# Mutating a nanobody against a CheW-like domain

The surface covered by this nanobody consists mostly of β-strands, with adjoining loops and a short helical stretch, and mixes aliphatic side chains with polar and charged ones. It belongs to a CheW-like domain-containing protein from *Alicyclobacillus ferrooxydans*.

Target sequence: MGKEQNGVTTAEQHIGVQVNNEHYAIPILDVHEIIRMLDITYVPDTRTSVLGVINLRGKTIPVMSLSERLGFSAEEYTPHTRIVVVACDEGEIGVIVDSVNEVLSFNDIQPSPENGKVEYLLGIGVKGNVLMSILDLKQLVSC

Starting nanobody sequence: QVQLQESGGGLVQPGGSLRLSCAASGTTLGGNILGWYRQAPGKERELVASILREGYGVYAESVEGRFTISRDNVKNTLYLQMNSLKPEDTAMYYCRDMTRNSWGQGTQVTVSS

This is the structural model for those sequences.
Amino acid sequence: MGKEQNGVTTAEQHIGVQVNNEHYAIPILDVHEIIRMLDITYVPDTRTSVLGVINLRGKTIPVMSLSERLGFSAEEYTPHTRIVVVACDEGEIGVIVDSVNEVLSFNDIQPSPENGKVEYLLGIGVKGNVLMSILDLKQLVSC
Amino acid sequence: QVQLQESGGGLVQPGGSLRLSCAASGTTLGGNILGWYRQAPGKERELVASILREGYGVYAESVEGRFTISRDNVKNTLYLQMNSLKPEDTAMYYCRDMTRNSWGQGTQVTVSS
Repeated sequence: MGKEQNGVTTAEQHIGVQVNNEHYAIPILDVHEIIRMLDITYVPDTRTSVLGVINLRGKTIPVMSLSERLGFSAEEYTPHTRIVVVACDEGEIGVIVDSVNEVLSFNDIQPSPENGKVEYLLGIGVKGNVLMSILDLKQLVSC
Repeated sequence: QVQLQESGGGLVQPGGSLRLSCAASGTTLGGNILGWYRQAPGKERELVASILREGYGVYAESVEGRFTISRDNVKNTLYLQMNSLKPEDTAMYYCRDMTRNSWGQGTQVTVSS
């Protein structure tokens, strides 16, 4: 037994990510896969946060800087840098994050403050004394 | 119907190791997001490890570096290798196909000094 309410609950599981020294959460089911940095072929795009493309097992996939998308400066890559792949109807897109951290199960998910509401925030995850913004990666990449 | 069956639990001394298995029938585990959860008496069920579609594993802080999640797509089986076990790891362990929201029945792990 031991299963949560309906299996789709406020305790949905998330992955922690770090961008510009800030910690965010992403619903684990929104993630198609997580890979290490691959060589980026830099190409012009109409979106300033899209850096170019990568070759993922023979597929050409656009890649976006989450740091730039959130309004921060471009960051140096490290061995911890990861690409979070999101599947859209029209194909996959990669999102660069500074690191991928532990899994998280929030006790509660609260709405964003009214004056800070943005389309790419799903809410604020609460676990004990920890508050963490939950990102909608599909909205961020304009699926 | 999708069925998940855990095995490999038991009694072990602190510092010991166990390998849990979760065999699936009625579906293939390949391509799905899978996880291992645990529930100690009087506590909420918690996710301890999850494996993503291409084999990337993510872990709760409490088990990082000690537990390894893996999958064998040929045997259609999910594994959890648990090393350096502690009394705090004592719990009923459940596998879950997170993509389909299917649960196994659980296997007991008891770590006692």

All structures here are predicted, and binding outcomes are computed from them rather than measured. Numbering is sequential along each chain and follows no antibody scheme.

Initially, the binder's CDR2 supplies most of the contacts, reaching target Ile28, His32, Glu33, Ile34, Arg57 and Val103. Binder Ile33 in CDR1 and Met98 in CDR3 also meet target Ile28, while framework Tyr37 and Leu47 rest against target Gln13. Each mutant is compared with its parent sequence, the best design so far.

## Leucine in place of Asn101

The verdict on leucine in place of binder Asn101 is much poorer predicted binding. This CDR3 asparagine has no steady contact with the target, yet the mutant cannot be placed with confidence and is dropped. The contacts do not explain the loss.

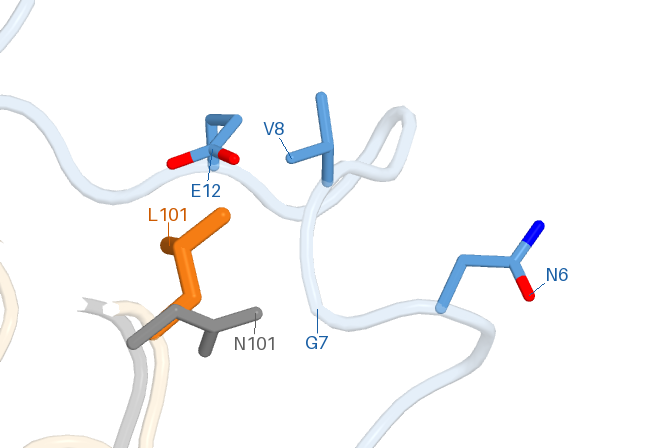
Leucine (orange) in place of Asn101 (gray), overlaid on the parent pose, with target Asn6, Gly7, Val8 and Glu12 in blue. Throughout, dashed lines are the polar contacts of just the one model drawn; some don't hold up in repeat predictions, and the text doesn't count them.

## Isoleucine in place of Arg53

Isoleucine in place of Arg53 seems to hurt predicted binding severely. In the parent sequence, this CDR2 arginine lies against target His32 and hydrogen-bonds to its backbone, whereas the mutant has no reliable pose. A short, branched hydrocarbon presumably cannot supply that polar interaction, and arginine stays.

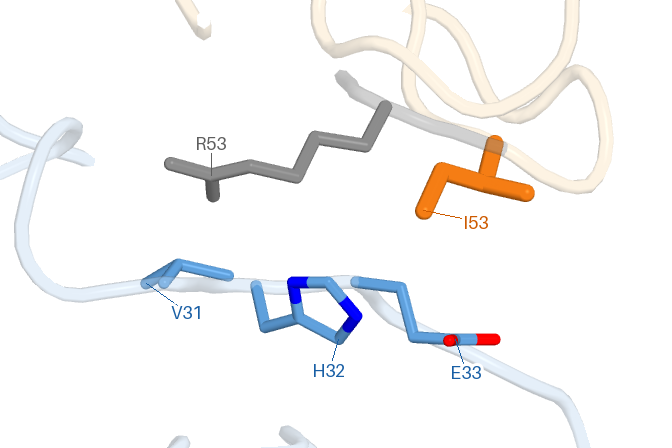
Isoleucine in place of Arg53, with target Val31, His32 and Glu33.

## Tryptophan, serine, valine and glutamate at 52, 53, 56 and 101

With tryptophan in place of Leu52, serine in place of Arg53, valine in place of Tyr56 and glutamate in place of Asn101, the nanobody is predicted to bind far less avidly. The original CDR2 residues cover target Ile28, His32 and Ile34, and no convincing complex survives their replacement. Losing Arg53 may contribute, but the effects cannot be separated, and none of these mutations is kept.

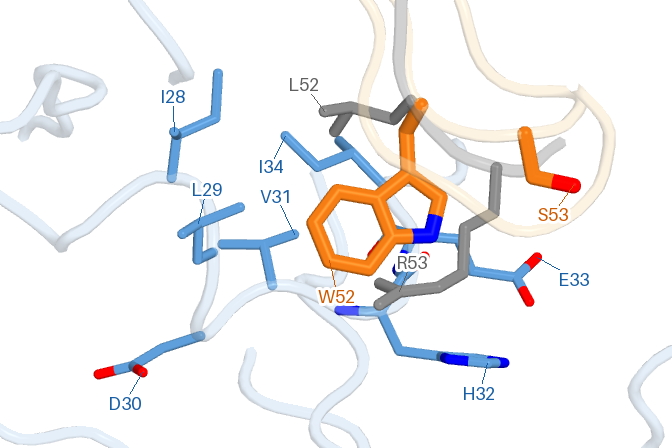
Tryptophan in place of Leu52 and serine in place of Arg53, overlaid on the parent pose beside target Ile28 through Ile34.

## Glutamate in place of Arg53

Consider glutamate in place of Arg53, which worsens predicted binding. The hydrogen bond to the backbone of target His32 gives way to an uncertain pose. Neither glutamate nor isoleucine offers a side-chain donor or a positive charge, which may be why arginine is preferred and retained.

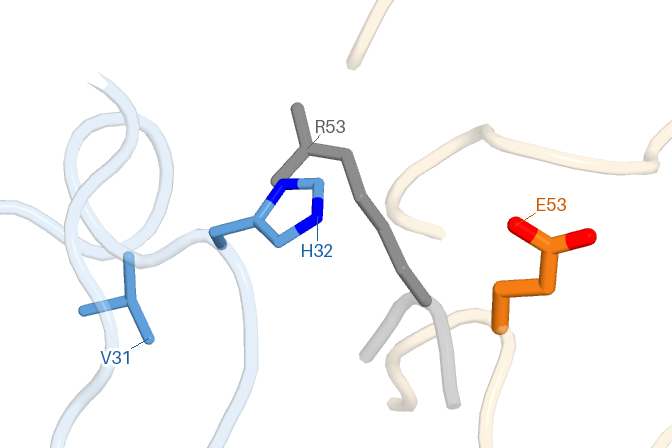
Glutamate in place of Arg53, overlaid on the parent pose beside target Val31 and His32.

## Alanine in place of Ser50

Once alanine stands in place of Ser50, binding is expected to increase greatly relative to the parent sequence. Either residue at this CDR2 position only grazes target Ile28, but binder Tyr56 gains a hydrogen bond to target Arg82. Removing a hydroxyl beside a nonpolar surface may ease its burial or let the loop settle differently. Ala50 is carried forward.

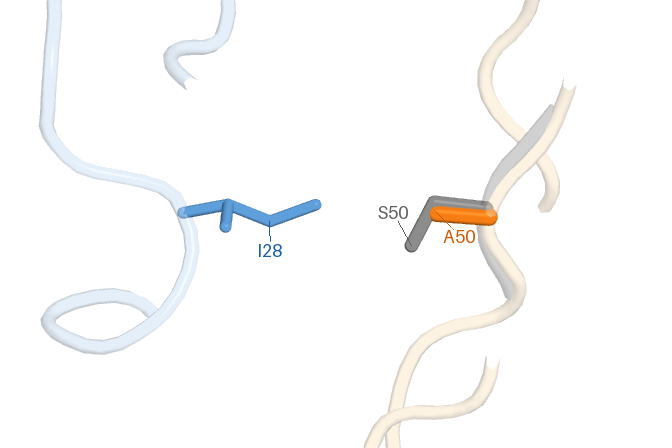
Alanine in place of Ser50, with target Ile28.

## Isoleucine in place of Tyr56

If the binder is given isoleucine in place of Tyr56, it is predicted to bind far worse. This CDR2 tyrosine packs against target Ile34 and Arg82 and hydrogen-bonds to the latter; the mutant finds no dependable placement. Isoleucine probably lacks the reach and polarity to serve both partners, so tyrosine remains.

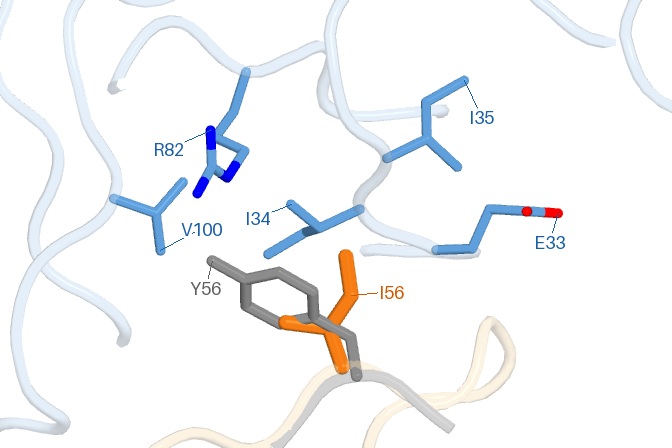
Isoleucine in place of Tyr56, overlaid on the parent pose near target Ile34, Arg82 and Val100.

## Leucine in place of Tyr59

The conclusion for leucine in place of Tyr59 is that predicted binding is essentially unaffected. Both residues make the same backbone-to-backbone hydrogen bond from CDR2 to target Val103, an interaction that needs no aromatic ring. Binder Val58 gains contact with target Glu102 without evident benefit, and the parent sequence stands.

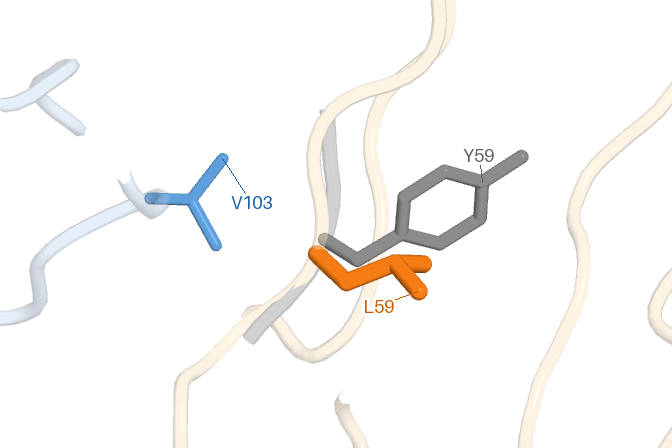
Leucine in place of Tyr59, with target Val103.

## Methionine, isoleucine, glutamate and histidine at 33, 52, 56 and 59

Together, methionine in place of Ile33, isoleucine in place of Leu52, glutamate in place of Tyr56 and histidine in place of Tyr59 appear to damage predicted binding badly. In the parent sequence, the first three positions cover target Ile15, Ile28, Leu29, Ile34 and Arg82, and the fourth bonds to target Val103. The mutant has no well-defined pose and is set aside. Disrupted hydrophobic packing is a plausible cause, although no single mutation can be blamed.

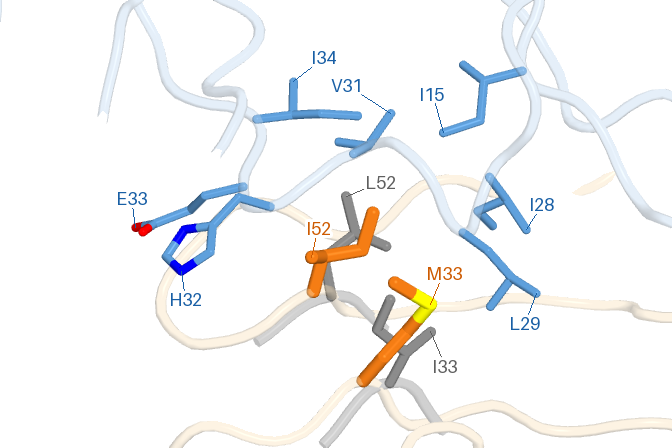
Isoleucine in place of Leu52 and methionine in place of Ile33, with target Ile15, Ile28, Leu29 and Ile34.

## Arginine in place of Glu54

With arginine in place of Glu54, the modelled nanobody may well bind more avidly. Both side chains at this CDR2 position lie against target Glu33 and Arg57. The glutamate sits near the like charge of Glu33, and its initial salt bridge to Arg57 is already absent from the parent sequence. Arginine removes that repulsion but introduces another with Arg57, so the gain suggests that Glu33 matters more here. Arg54 joins Ala50 in the parent sequence.

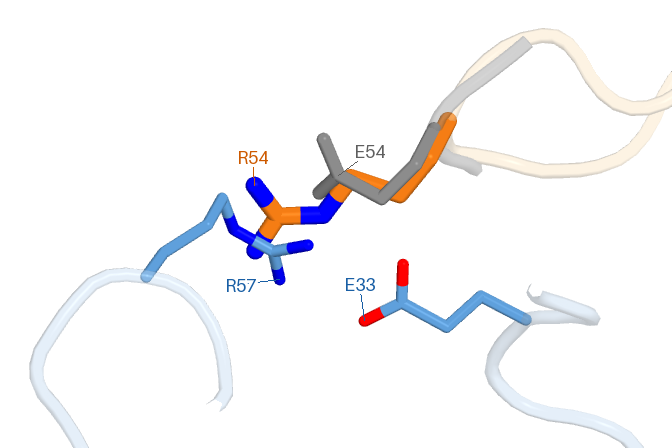
Arginine in place of Glu54, with target Glu33 and Arg57.

## Leucine in place of Val58

Consider leucine in place of Val58, which leaves predicted binding about the same. Either residue at this CDR2 position touches target Ile15 and Val103, while binder Leu52 loses its contact with Ile15 in the mutant. The larger side chain reaches no new partner, and valine stays.

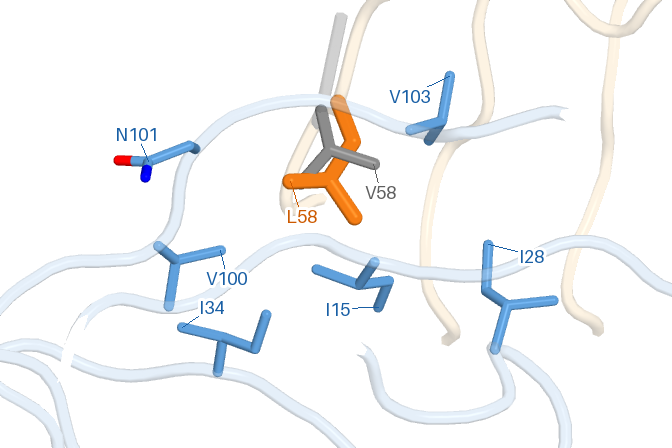
Leucine in place of Val58, with target Ile15, Val100 and Val103.

## Asparagine, glutamine, leucine and alanine at 52, 54, 56 and 58

Once the binder has asparagine in place of Leu52, glutamine in place of Arg54, leucine in place of Tyr56 and alanine in place of Val58, binding is expected to fall sharply. The parent residues engage target Ile15, Ile28, Ile34 and Val103, along with the charged Glu33, Arg57 and Arg82. The mutant cannot be positioned reliably and is discarded. Smaller or more polar side chains probably cover the hydrophobic patch poorly, though individual effects are unresolved.

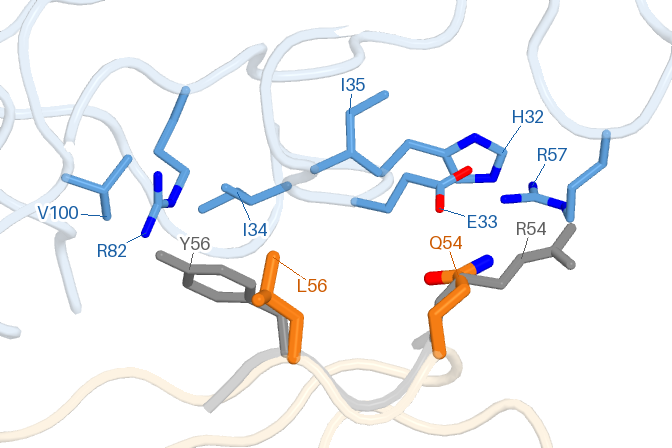
Leucine in place of Tyr56 and glutamine in place of Arg54, overlaid on the parent pose near target Glu33, Ile34, Arg57 and Arg82.

## Phenylalanine in place of Tyr59

If the binder receives phenylalanine in place of Tyr59, it is predicted to bind much as before. The backbone hydrogen bond to target Val103 persists, suggesting that the tyrosine hydroxyl contributes little. The parent sequence is unchanged.

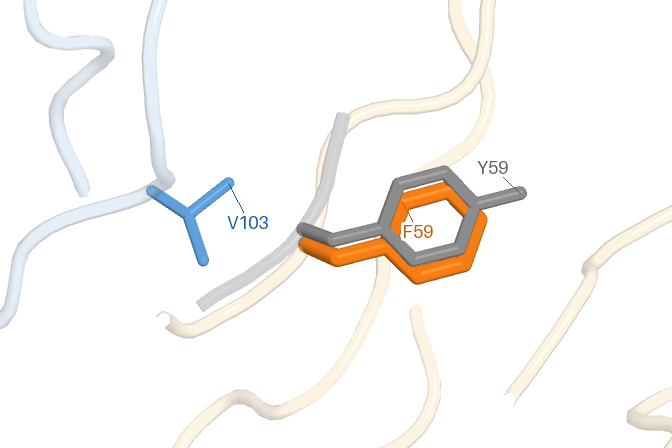
Phenylalanine in place of Tyr59, with target Val103.

## Histidine in place of Tyr59

The verdict on histidine in place of Tyr59 is no appreciable change in predicted binding. The backbone bond to target Val103 holds, binder Arg54 gains a salt bridge to target Glu33, and binder Val58 meets target Glu102. These added contacts bring no clear advantage, and histidine is not adopted.

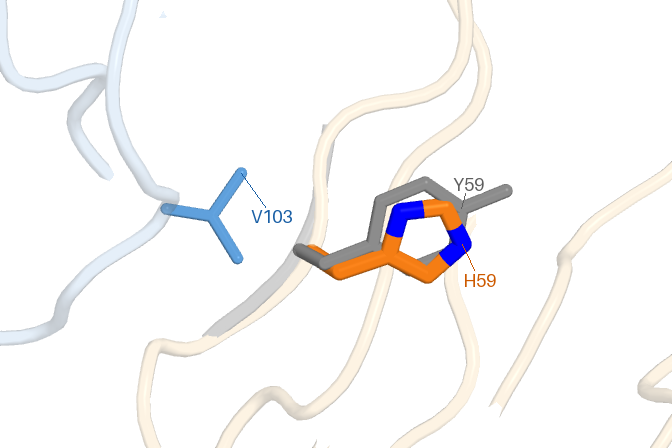
Histidine in place of Tyr59, with target Val103.

## Serine in place of Tyr59

Serine in place of Tyr59 seems not to matter for predicted binding. Even this small residue preserves the bond to target Val103, and binder Val58 again reaches target Glu102. The position apparently works through its main chain; tyrosine is retained.

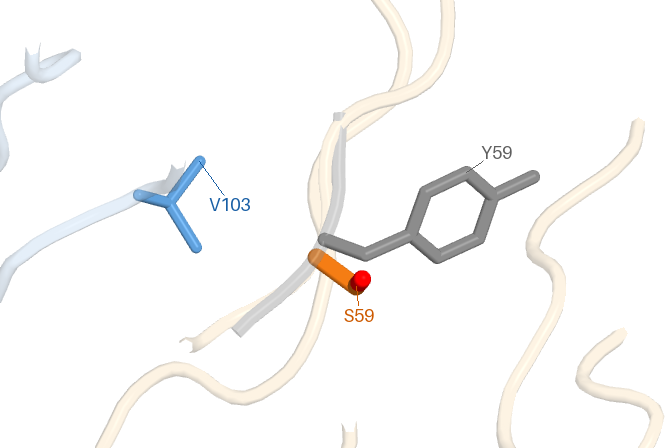
Serine in place of Tyr59, with target Val103.

## Phenylalanine in place of Ile33

With phenylalanine in place of Ile33, the nanobody is expected to bind far less avidly. The CDR1 isoleucine rests on the target's helical Ile28 and Leu29, whereas the mutant yields no trustworthy pose. The rigid ring may be too bulky for this space, and isoleucine stays.

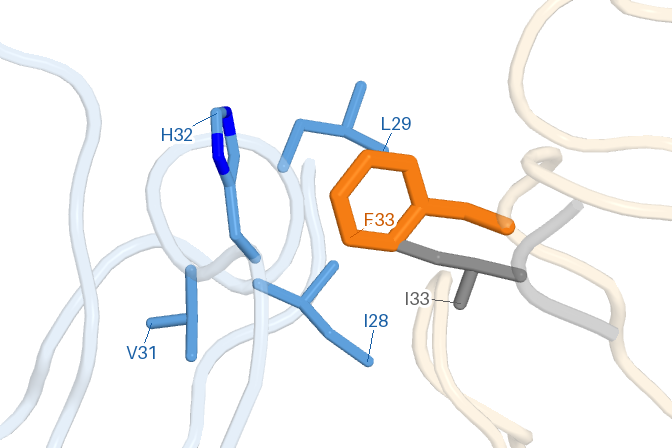
Phenylalanine in place of Ile33, with target Ile28, Leu29, Val31 and His32.

## Glycine, phenylalanine and two leucines at 34, 52, 58 and 98

Consider glycine in place of Leu34, phenylalanine in place of Leu52, leucine in place of Val58 and leucine in place of Met98, which together improve predicted binding. Binder Phe52 keeps target Ile15, Ile28 and Ile34 and adds Val31, while binder Leu58 extends from target Ile15 and Val103 to Val100 and Glu102. Binder position 98 shifts from target Gln13 to Ile28, and position 34 in CDR1 makes no steady contact before or after.

Elsewhere, binder Leu47 gains a backbone hydrogen bond to target Ser105, Tyr56 packs against target Arg82, and Ile33 loses target Leu29. Fuller hydrophobic coverage may explain the gain, but no mutation can be credited individually, and Leu58 alone is neutral. All four are kept.

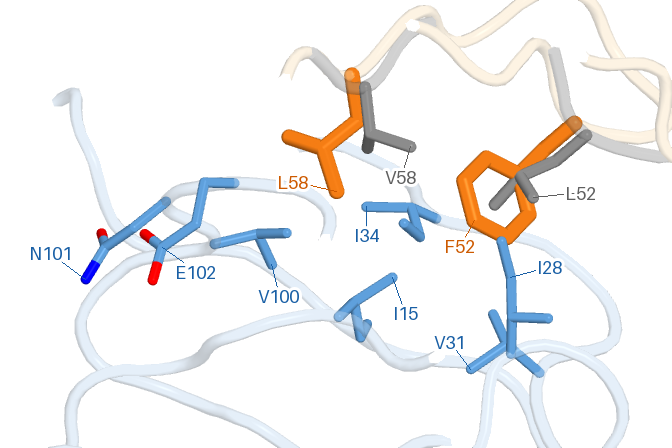
Phenylalanine in place of Leu52 and leucine in place of Val58, with target Ile15, Ile28, Val31, Ile34, Val100 and Glu102.

## The resulting design

This last mutant is the best overall and is predicted to bind far better than the starting nanobody. It carries Gly34, Ala50, Phe52, Arg54, Leu58 and Leu98.

Final sequence: QVQLQESGGGLVQPGGSLRLSCAASGTTLGGNIGGWYRQAPGKERELVAAIFRRGYGLYAESVEGRFTISRDNVKNTLYLQMNSLKPEDTAMYYCRDLTRNSWGQGTQVTVSS

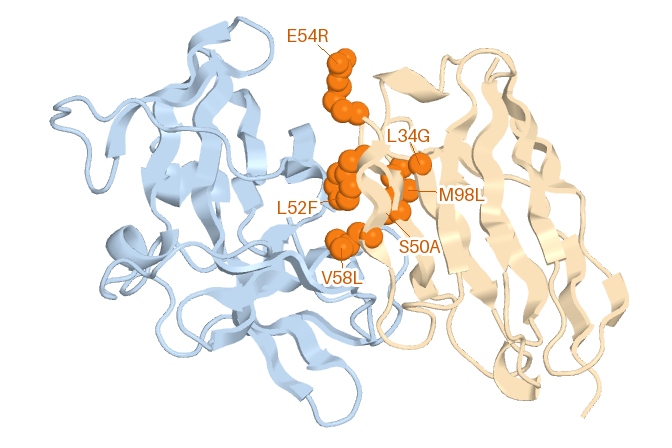
The whole final complex, with the target in pale blue, the binder in pale orange and side chains that differ from the start as orange spheres.

## What the predictions favor

The predictions favor an interface carried by CDR2, with hydrophobic side chains at binder positions 52 and 58 covering target Ile15, Ile28, Val31, Ile34, Val100 and Val103. Phenylalanine and leucine fare best there, as part of a set with Gly34 and Leu98. Beside target Ile28, binder position 50 strongly prefers alanine to serine, and position 33 prefers isoleucine to phenylalanine.

Around this patch, the models favor binder Arg53 for its hydrogen bond to the backbone of target His32, Tyr56 for spanning target Ile34 and Arg82, and arginine over glutamate at position 54 near target Glu33. Binder position 59 bonds to target Val103 through its backbone and tolerates every side chain tried alone.

The changes to avoid in the binder are isoleucine or glutamate at 53, isoleucine at 56, a bulky ring at 33, and combinations that replace both Leu52 and Tyr56. Leucine in place of binder Asn101 is also strongly disfavored, a warning that a residue without steady target contacts is not necessarily free to change.